# Swaps in a minibinder against bacterial S-adenosylhomocysteine hydrolase

The target was a bacterial S-adenosylhomocysteine hydrolase.

Target sequence: MNIKKHYNTAFRAELINKINCIKSRVFSRDDLTKDHSNREQLRLNRALRTFIDEGIIIKIAHGLFAKAEPMTIPGRDTQPVLTEPFEAVATEALDKLGIKWELGSAIRDYNAGKTTQVPAVFSVRLKSRFRGSIHAEGRKLIFEGGINAR

Starting binder sequence: METKREIAERLLERIKEVKKKLKEFLEDFEGFAQSSSLERFLDVINEIMKNPLEQYSEEEMEEFLDEVEKRIEKAREVVEEFKKEHGLN

The two are predicted to dock like this:
């Protein structure tokens, strides 16, 4: 019997259960453990890397993750896909980070009937400082008027 | 009981139905529906419609179409809640 294998299996099962019980679309390392020891943090890092490789979570920002599922798309390789829309996940990530934001002006104007042009992209306007990025599935959350707005 | 042609015709009708649902969602929620996965599903569906049974099994096709429909329904729920939370509509 491989003692290391059994220990990792139990720890893995505990983490997967915690992740599945989290109600929010986005979670952090602190949501998974309150033990800040180097040993526990290394154990957590290895497990999270494995989950990313398996496609059951996606790292969407520094220190933040979202639930995903590995999905086989006909004619393509298996790839991780968010279980919920990117827009909802990404804006919830801003909330988790404590970043104030609002919908971009194009979306607001369209929904208010001030323009007839459907917005080409989903964007938000930041109302507090944020220098990172939020990304998944080959796209980034676009910040209206930001340096990396795309 | 079912011939290959009958199976392909049934699959094509299912594919057309799912494609219609996906296009309607993307049109209705364009400002929120630029998820790369949902747009990618439309590309895959269009490729599949060329030869639905030649390259993929019926089981692979049904599983994919079920998953696309599930994700469209989830996305509608989430976007509707998102709109309510932010005073849209």
């Amino acid at each position: 019997m491989n003692i290391k294998k059994h220990y990792n299996t139990a720890f893995r099962a505990e983490l997967i259960n915690k992740i599945n019980c989290i109600k929010s679309r986005v979670f952090s390392r602190d949501d998974l453990t309150k033990d800040h020891s180097n040993r526990e943090q290394l154990r957590l890092n290895r497990a999270l890397r494995t989950f990313i490789d398996e496609g059951i979570i996606i790292k969407i920002a520094h220190g933040l993750f979202a639930k995903a599922e590995p999905m086989t798309i006909p004619g393509r390789d298996t790839q991780p896909v968010l279980t919920e829309p990117f827009e909802a996940v990404a804006t919830e990530a801003l909330d988790k980070l404590g970043i104030k934001w609002e919908l971009g002006s194009a979306i607001r104007d369209y929904n208010a009937g001030k323009t007839t042009q459907v917005p080409a992209v989903f964007s938000v306007r930041l109302k507090s400082r944020f220098r990172g990025s939020i990304h998944a599935e080959g796209r980034k959350l676009i910040f209206e008027g930001g340096i990396n707005a795309r | 009981m079912e011939t290959k042609r009958e199976i392909a015709e049934r699959l094509l009708e299912r594919i057309k139905e799912v494609k219609k649902k996906l296009k309607e969602f993307l049109e209705d929620f364009e400002g929120f529906a630029q998820s790369s996965s949902l747009e990618r599903f439309l590309d895959v569906i269009n490729e599949i419609m060329k030869n639905p049974l030649e390259q993929y099994s019926e089981e692979e096709m049904e599983e994919f179409l079920d998953e696309v429909e599930k994700r469209i329904e989830k996305a509608r729920e989430v976007v509707e809640e998102f709109k309510k939370e932010h005073g849209l509509n």

All structures and effects on binding were predicted by computation, and none was measured.

(1) E67Q, in the binder's third helix, was predicted to be helpful and became the running best. The glutamate had sat close to the like-charged target E69. Glutamine kept the contact with target M71 without that charge, which probably relieved a repulsion. Elsewhere, the binder gained contacts with target P74, P85 and L103.

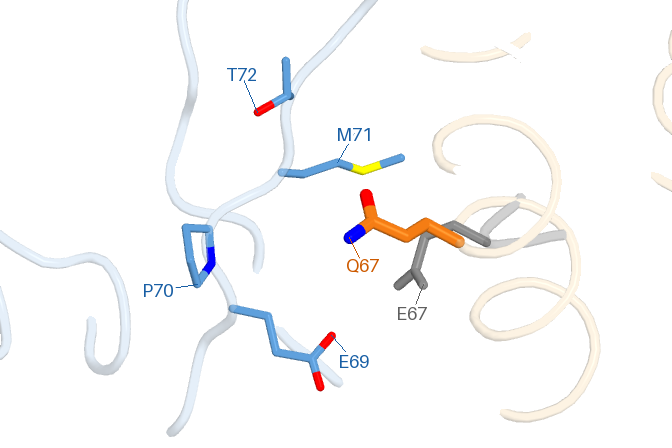
E67Q beside target E69 and M71, with the old side chain gray, the new one orange and target residues blue. Only one of the repeated predictions is pictured each time, with dashes for its possible hydrogen bonds; a bond that most other predictions lack is treated as absent in the text.

(2) G31F, in a binder loop, gave a better predicted binder and was carried forward. Glycine had only grazed the target, whereas phenylalanine lay against target I107, Y110, P119, V121 and F122. The ring apparently covered a hydrophobic patch that glycine, lacking a side chain, had left open.

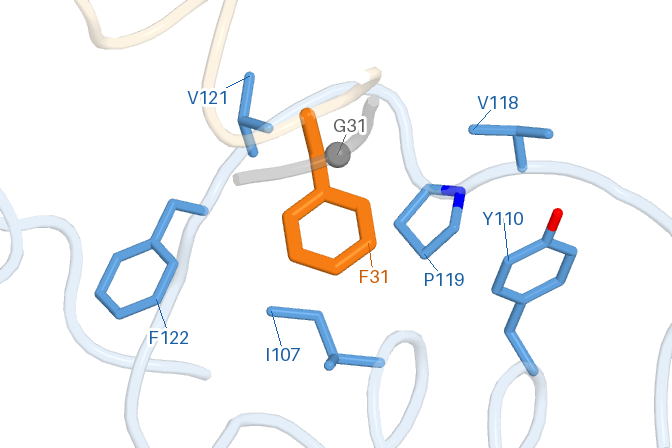
G31F among target I107, Y110, P119, V121 and F122.

(3) The loop swaps S36A and L88V, with E47S in helix 2, were expected to hurt and were dropped. The shorter valine largely withdrew from target L103 and N111. A36 met target R139, while S47 had no steady partner. Binder R40 lost its hydrogen bond to target Q79 and approached the like-charged target R76. No single swap could be blamed.

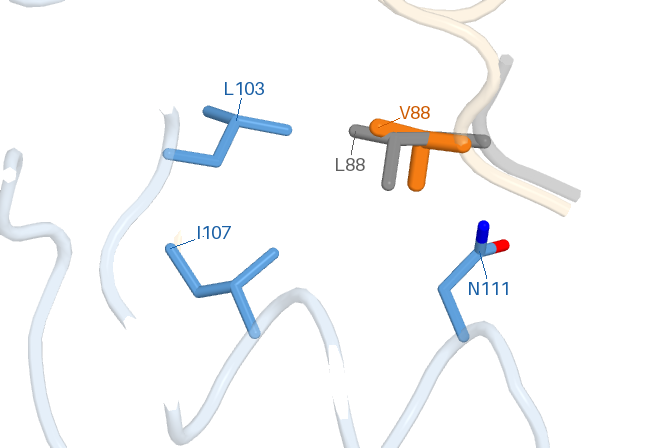
L88V near target L103, I107 and N111.

(4) F31L was predicted to be harmless but no better, so the running best kept F31. From the same loop position, leucine still reached target I107, P119 and F122, and added V118 while giving up Y110 and V121. Binder E30 also lost a hydrogen bond to target Y110. An aliphatic side chain seemed to cover the patch adequately.

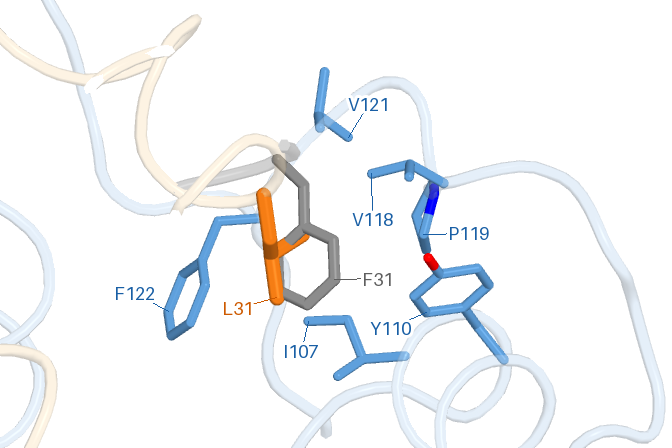
F31L among target I107, Y110, V118, P119 and F122.

(5) Together, E30K and F32L in the loop and V79L in helix 3 were expected to help, and all entered the running best. K30 stayed against target V118 but lacked the glutamate's hydrogen bond to target Y110. L32 kept target F122 and left E87, while L79 rested on target P85, which valine had scarcely reached. Hydrogen bonds also appeared from binder S35 to target E87 and from binder N89 to target N111. The swaps' separate contributions were unresolved.

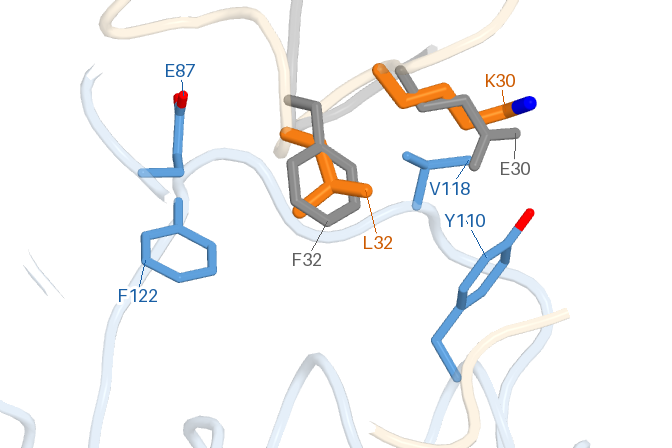
E30K and F32L near target E87, Y110, V118 and F122.

(6) R71K, in helix 3, left predicted binding about the same and was not adopted. Lysine reproduced arginine's salt bridge to target E69, its contacts with target M71 and V81, and its hydrogen bond to the target L82 backbone. Either long, positive side chain appeared to suit this site.

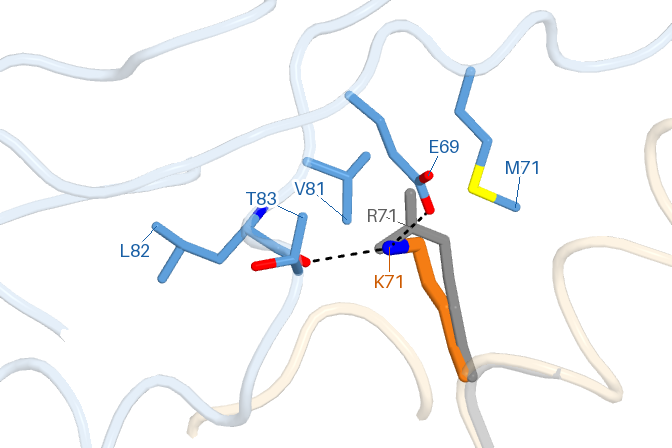
R71K beside target E69, M71, V81 and L82.

(7) The helix 3 charge reversal E60K was expected neither to help nor to hurt, and E60 stayed. The side chain's contact moved from target P74 to T72. Neither residue formed a salt bridge with the target, which may explain why the sign of the charge mattered little.

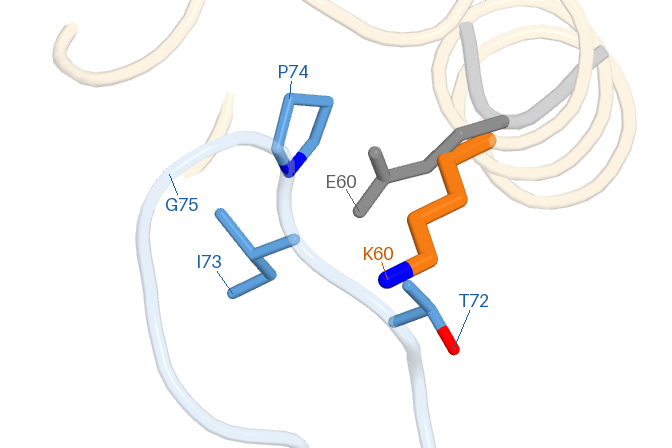
E60K near target T72 and P74.

(8) F31L, tried again on the updated running best, was once more predicted to be harmless and was not kept. Leucine held target Y110 and P119 but lost I107, V121 and F122. Binder S35 gained a hydrogen bond to target R139, and binder N89 lost one to target N111. The contacts did not clearly explain why the reduced coverage cost so little.

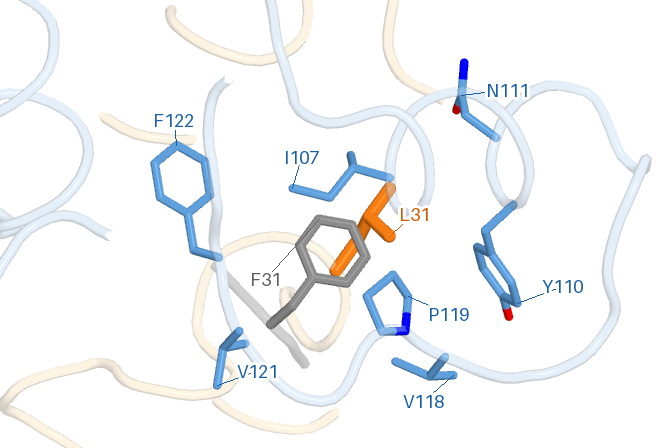
F31L among target I107, Y110, P119, V121 and F122.

(9) The loop swap L32Q made a poorer predicted binder and was discarded. Leucine had rested against target F122, whereas glutamine only brushed target E87. Losing that hydrophobic contact probably outweighed a new hydrogen bond from binder Q34 to the target A120 backbone.

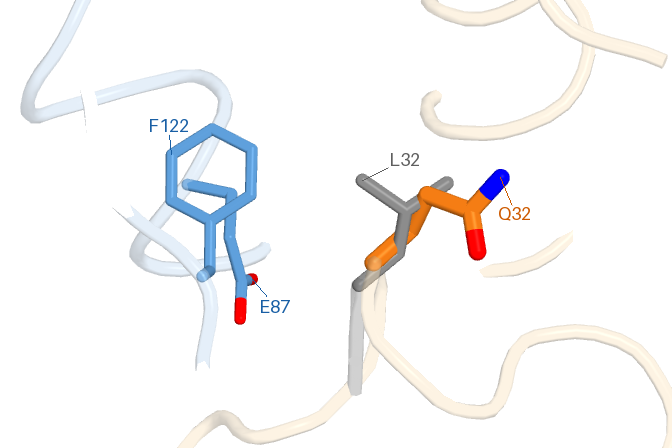
L32Q near target E87 and F122.

(10) A variant with S37K and R40L in helix 2 and L88I in the terminal loop was predicted to be neutral, leaving the running best unchanged. K37 reached further than serine, lying along target V81 and E137 and hydrogen bonding to Q79. L40 met target R76, while I88 kept target L103 but lost N111. Binder I48 and E60 left target P74 as binder V44 reached it. Gains and losses may have cancelled.

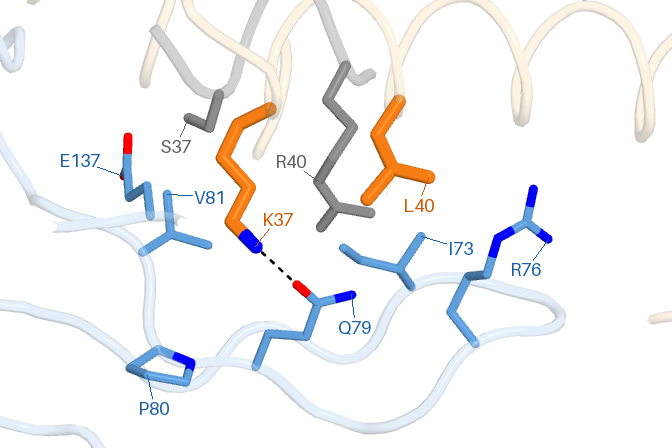
S37K and R40L near target R76, Q79, V81 and E137.

(11) E39M and R40K in helix 2, with A75S in helix 3, made little predicted difference and were set aside. The first two gave up faint contacts with target R139 and Q79, respectively, and S75 remained as marginal to target P85 as alanine had been. These positions seemed to contribute little to the interface.

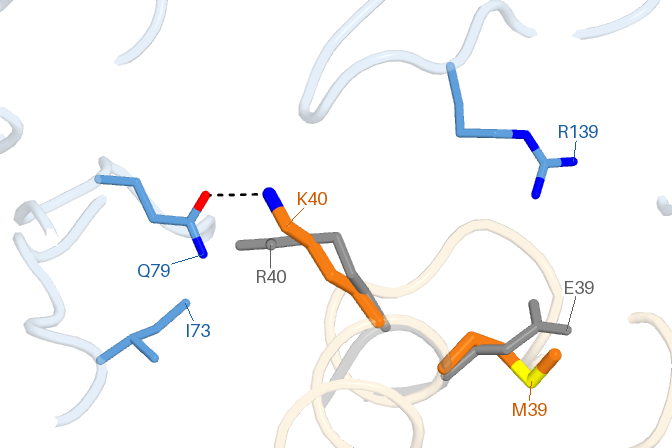
R40K and E39M near target I73, Q79 and R139.

(12) L79M, in helix 3, was predicted to be harmless, and leucine was retained. Methionine lay against target P85 as leucine had, suggesting that either hydrophobic side chain could cover the proline ring.

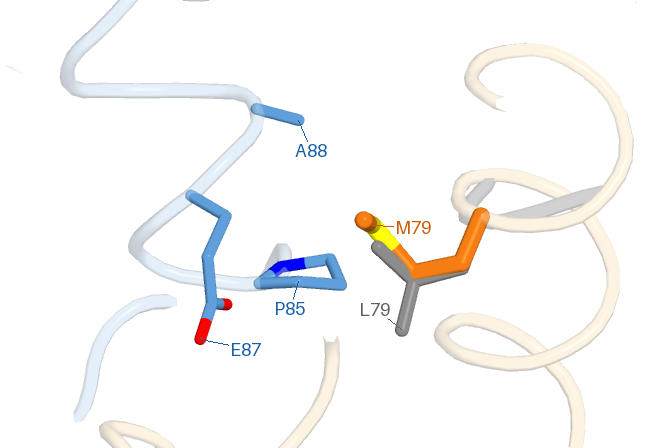
L79M beside target P85, E87 and A88.

(13) Combining S35G in the loop, S37K in helix 2 and R71K in helix 3 produced a better predicted binder, which became the running best. G35 lost serine's backbone hydrogen bond to target E87. K37 again engaged target Q79, V81 and E137. K71 kept target V81 and the L82 backbone but released E69 and M71, while binder Q67 gained a hydrogen bond to the target P70 backbone. K37 plausibly contributed, but both lysine swaps had appeared in neutral variants, so the gain could not be assigned to one swap.

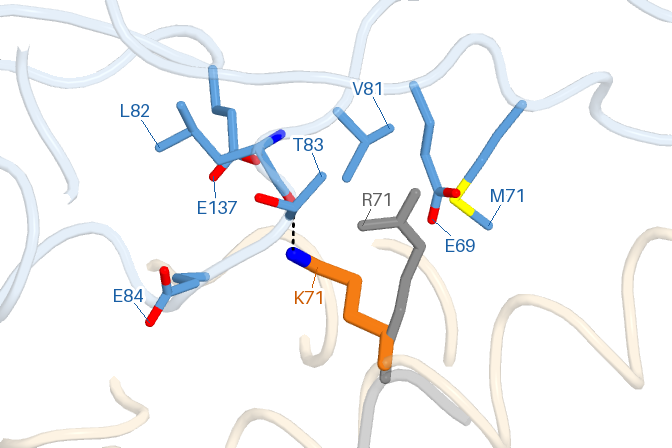
R71K near target E69, M71, V81, L82 and E137.

(14) F82Y, in helix 3, had no clear effect on predicted binding and was not taken up. Tyrosine kept target A88 and F122, hydrogen bonded to T91, and traded L103 for E87. The new bond may have been offset by losses elsewhere, including the salt bridge from binder E81 to target R25.

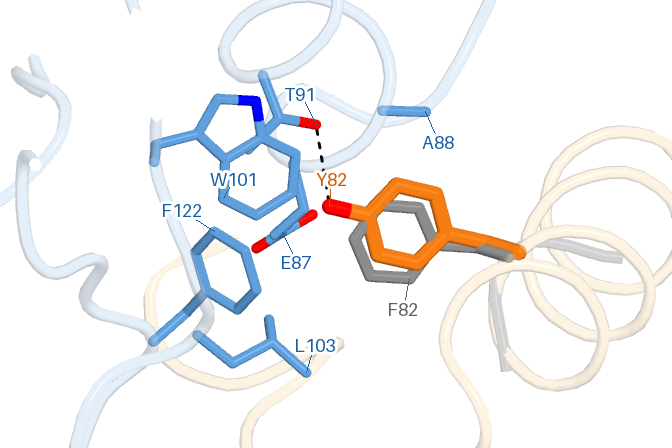
F82Y among target E87, A88, T91, L103 and F122.

(15) The loop swap G35N was expected to be harmless, without displacing the running best. Glycine had skimmed target R139, and asparagine made only glancing contact with R139 and V121. Binder F31 lost target V121, apparently at little cost.

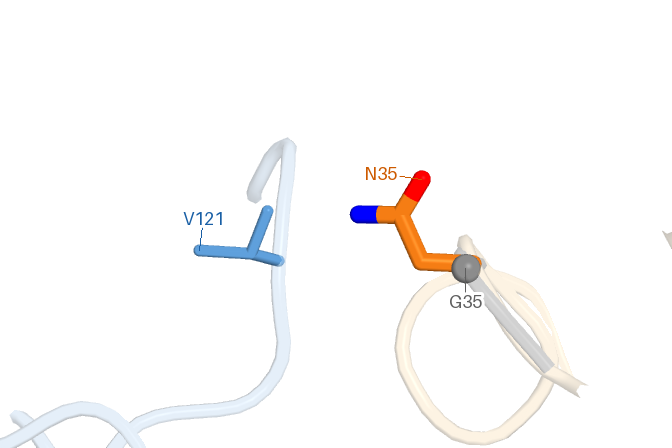
G35N near target V121.

(16) Q67H and F82Y in helix 3, with G87S in the terminal loop, gave a far poorer predicted binder and were rejected. H67 stayed against target M71 but lost the hydrogen bond to the target P70 backbone, and S87 lost glycine's backbone hydrogen bond to target N111. Y82 made the same contacts as when it was neutral alone. The harm therefore probably arose from Q67H, G87S or the combination, perhaps because glycine allowed a loop shape that serine disfavored.

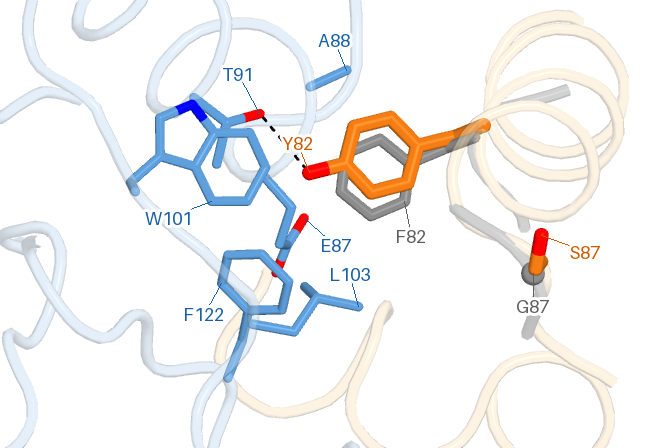
F82Y and G87S with target T91, W101, L103 and F122.

(17) The loop swaps L32H and N89H, with V78D in helix 3, were predicted to be harmful and were not kept. H32 left target F122 to hydrogen bond with E87, while H89 preserved much of the bonding to target N111. D78 placed a negative charge beside target E84, and binder K74 and E81 lost their partners, target E84 and R25. Repulsion and lost hydrophobic contact were both plausible causes.

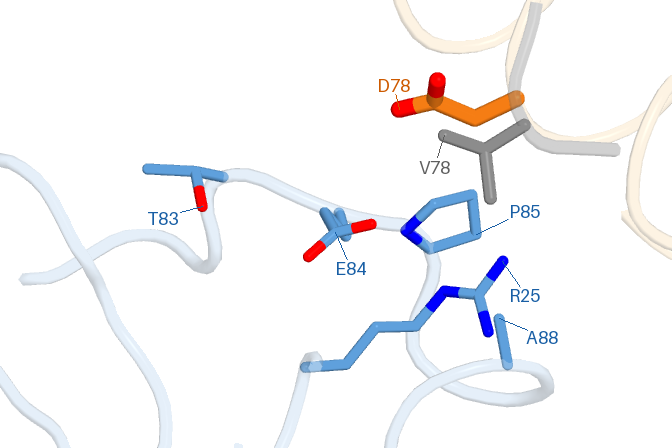
V78D near target R25, E84 and P85.

(18) V78N alone was expected to hurt greatly, and the running best stood. Asparagine kept valine's contacts with target E84 and P85 and added a hydrogen bond to R25, although binder E60 lost target T72 and P74. The local contacts did not explain so large a loss. One possibility was the cost of burying a polar amide against the proline.

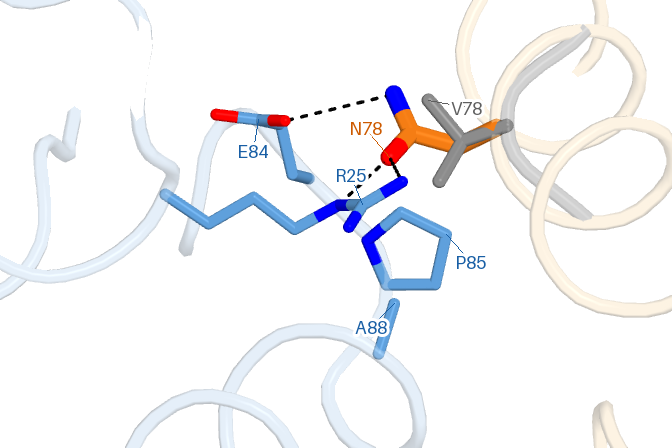
V78N beside target R25, E84, P85 and A88.

The best design overall was variant 13, a far better predicted binder than the start, with a confidently modelled interface. It carried E30K, G31F, F32L, S35G, S37K, E67Q, R71K and V79L.

Final binder sequence: METKREIAERLLERIKEVKKKLKEFLEDFKFLAQGSKLERFLDVINEIMKNPLEQYSEEEMEEFLDQVEKKIEKAREVLEEFKKEHGLN

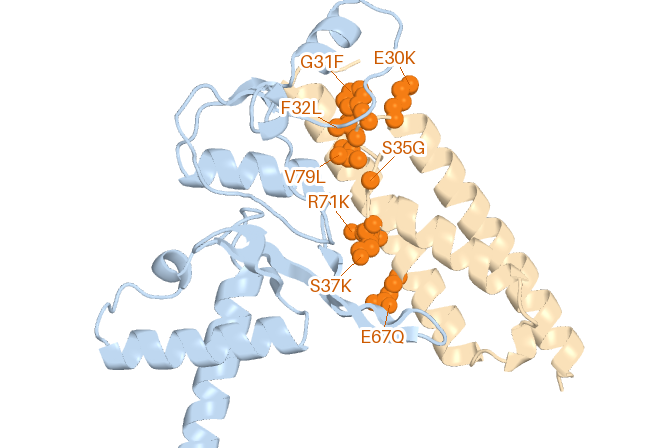
The final complex, with the target pale blue, the binder pale orange and side chains that differ from the start as orange spheres.

The predictions favored hydrophobic side chains in the binder's central loop: phenylalanine or leucine at 31, facing the patch around target Y110 and P119, and a residue such as leucine at 32, against target F122. In helix 3 they favored valine at 78 and leucine or methionine at 79, both over target P85, and accepted either phenylalanine or tyrosine at 82. Binder F41, V44, I48 and F64 covered target M71, I73 and P74, but were never varied.

Around these contacts, the predictions preferred neutral glutamine to glutamate at binder position 67, near target E69, and accepted arginine or lysine at 71. Binder K37 against target Q79 and E137, and binder G87 and L88 against target N111, belonged to the favored design, though they were tested only in combinations. Binder positions 35, 39, 40, 60 and 75 tolerated change. The predictions argued against acidic side chains near target E69 or E84, polar replacements at binder positions 32 and 78 even when they added a hydrogen bond, and, less certainly, swaps that pulled the terminal loop away from target L103 and N111.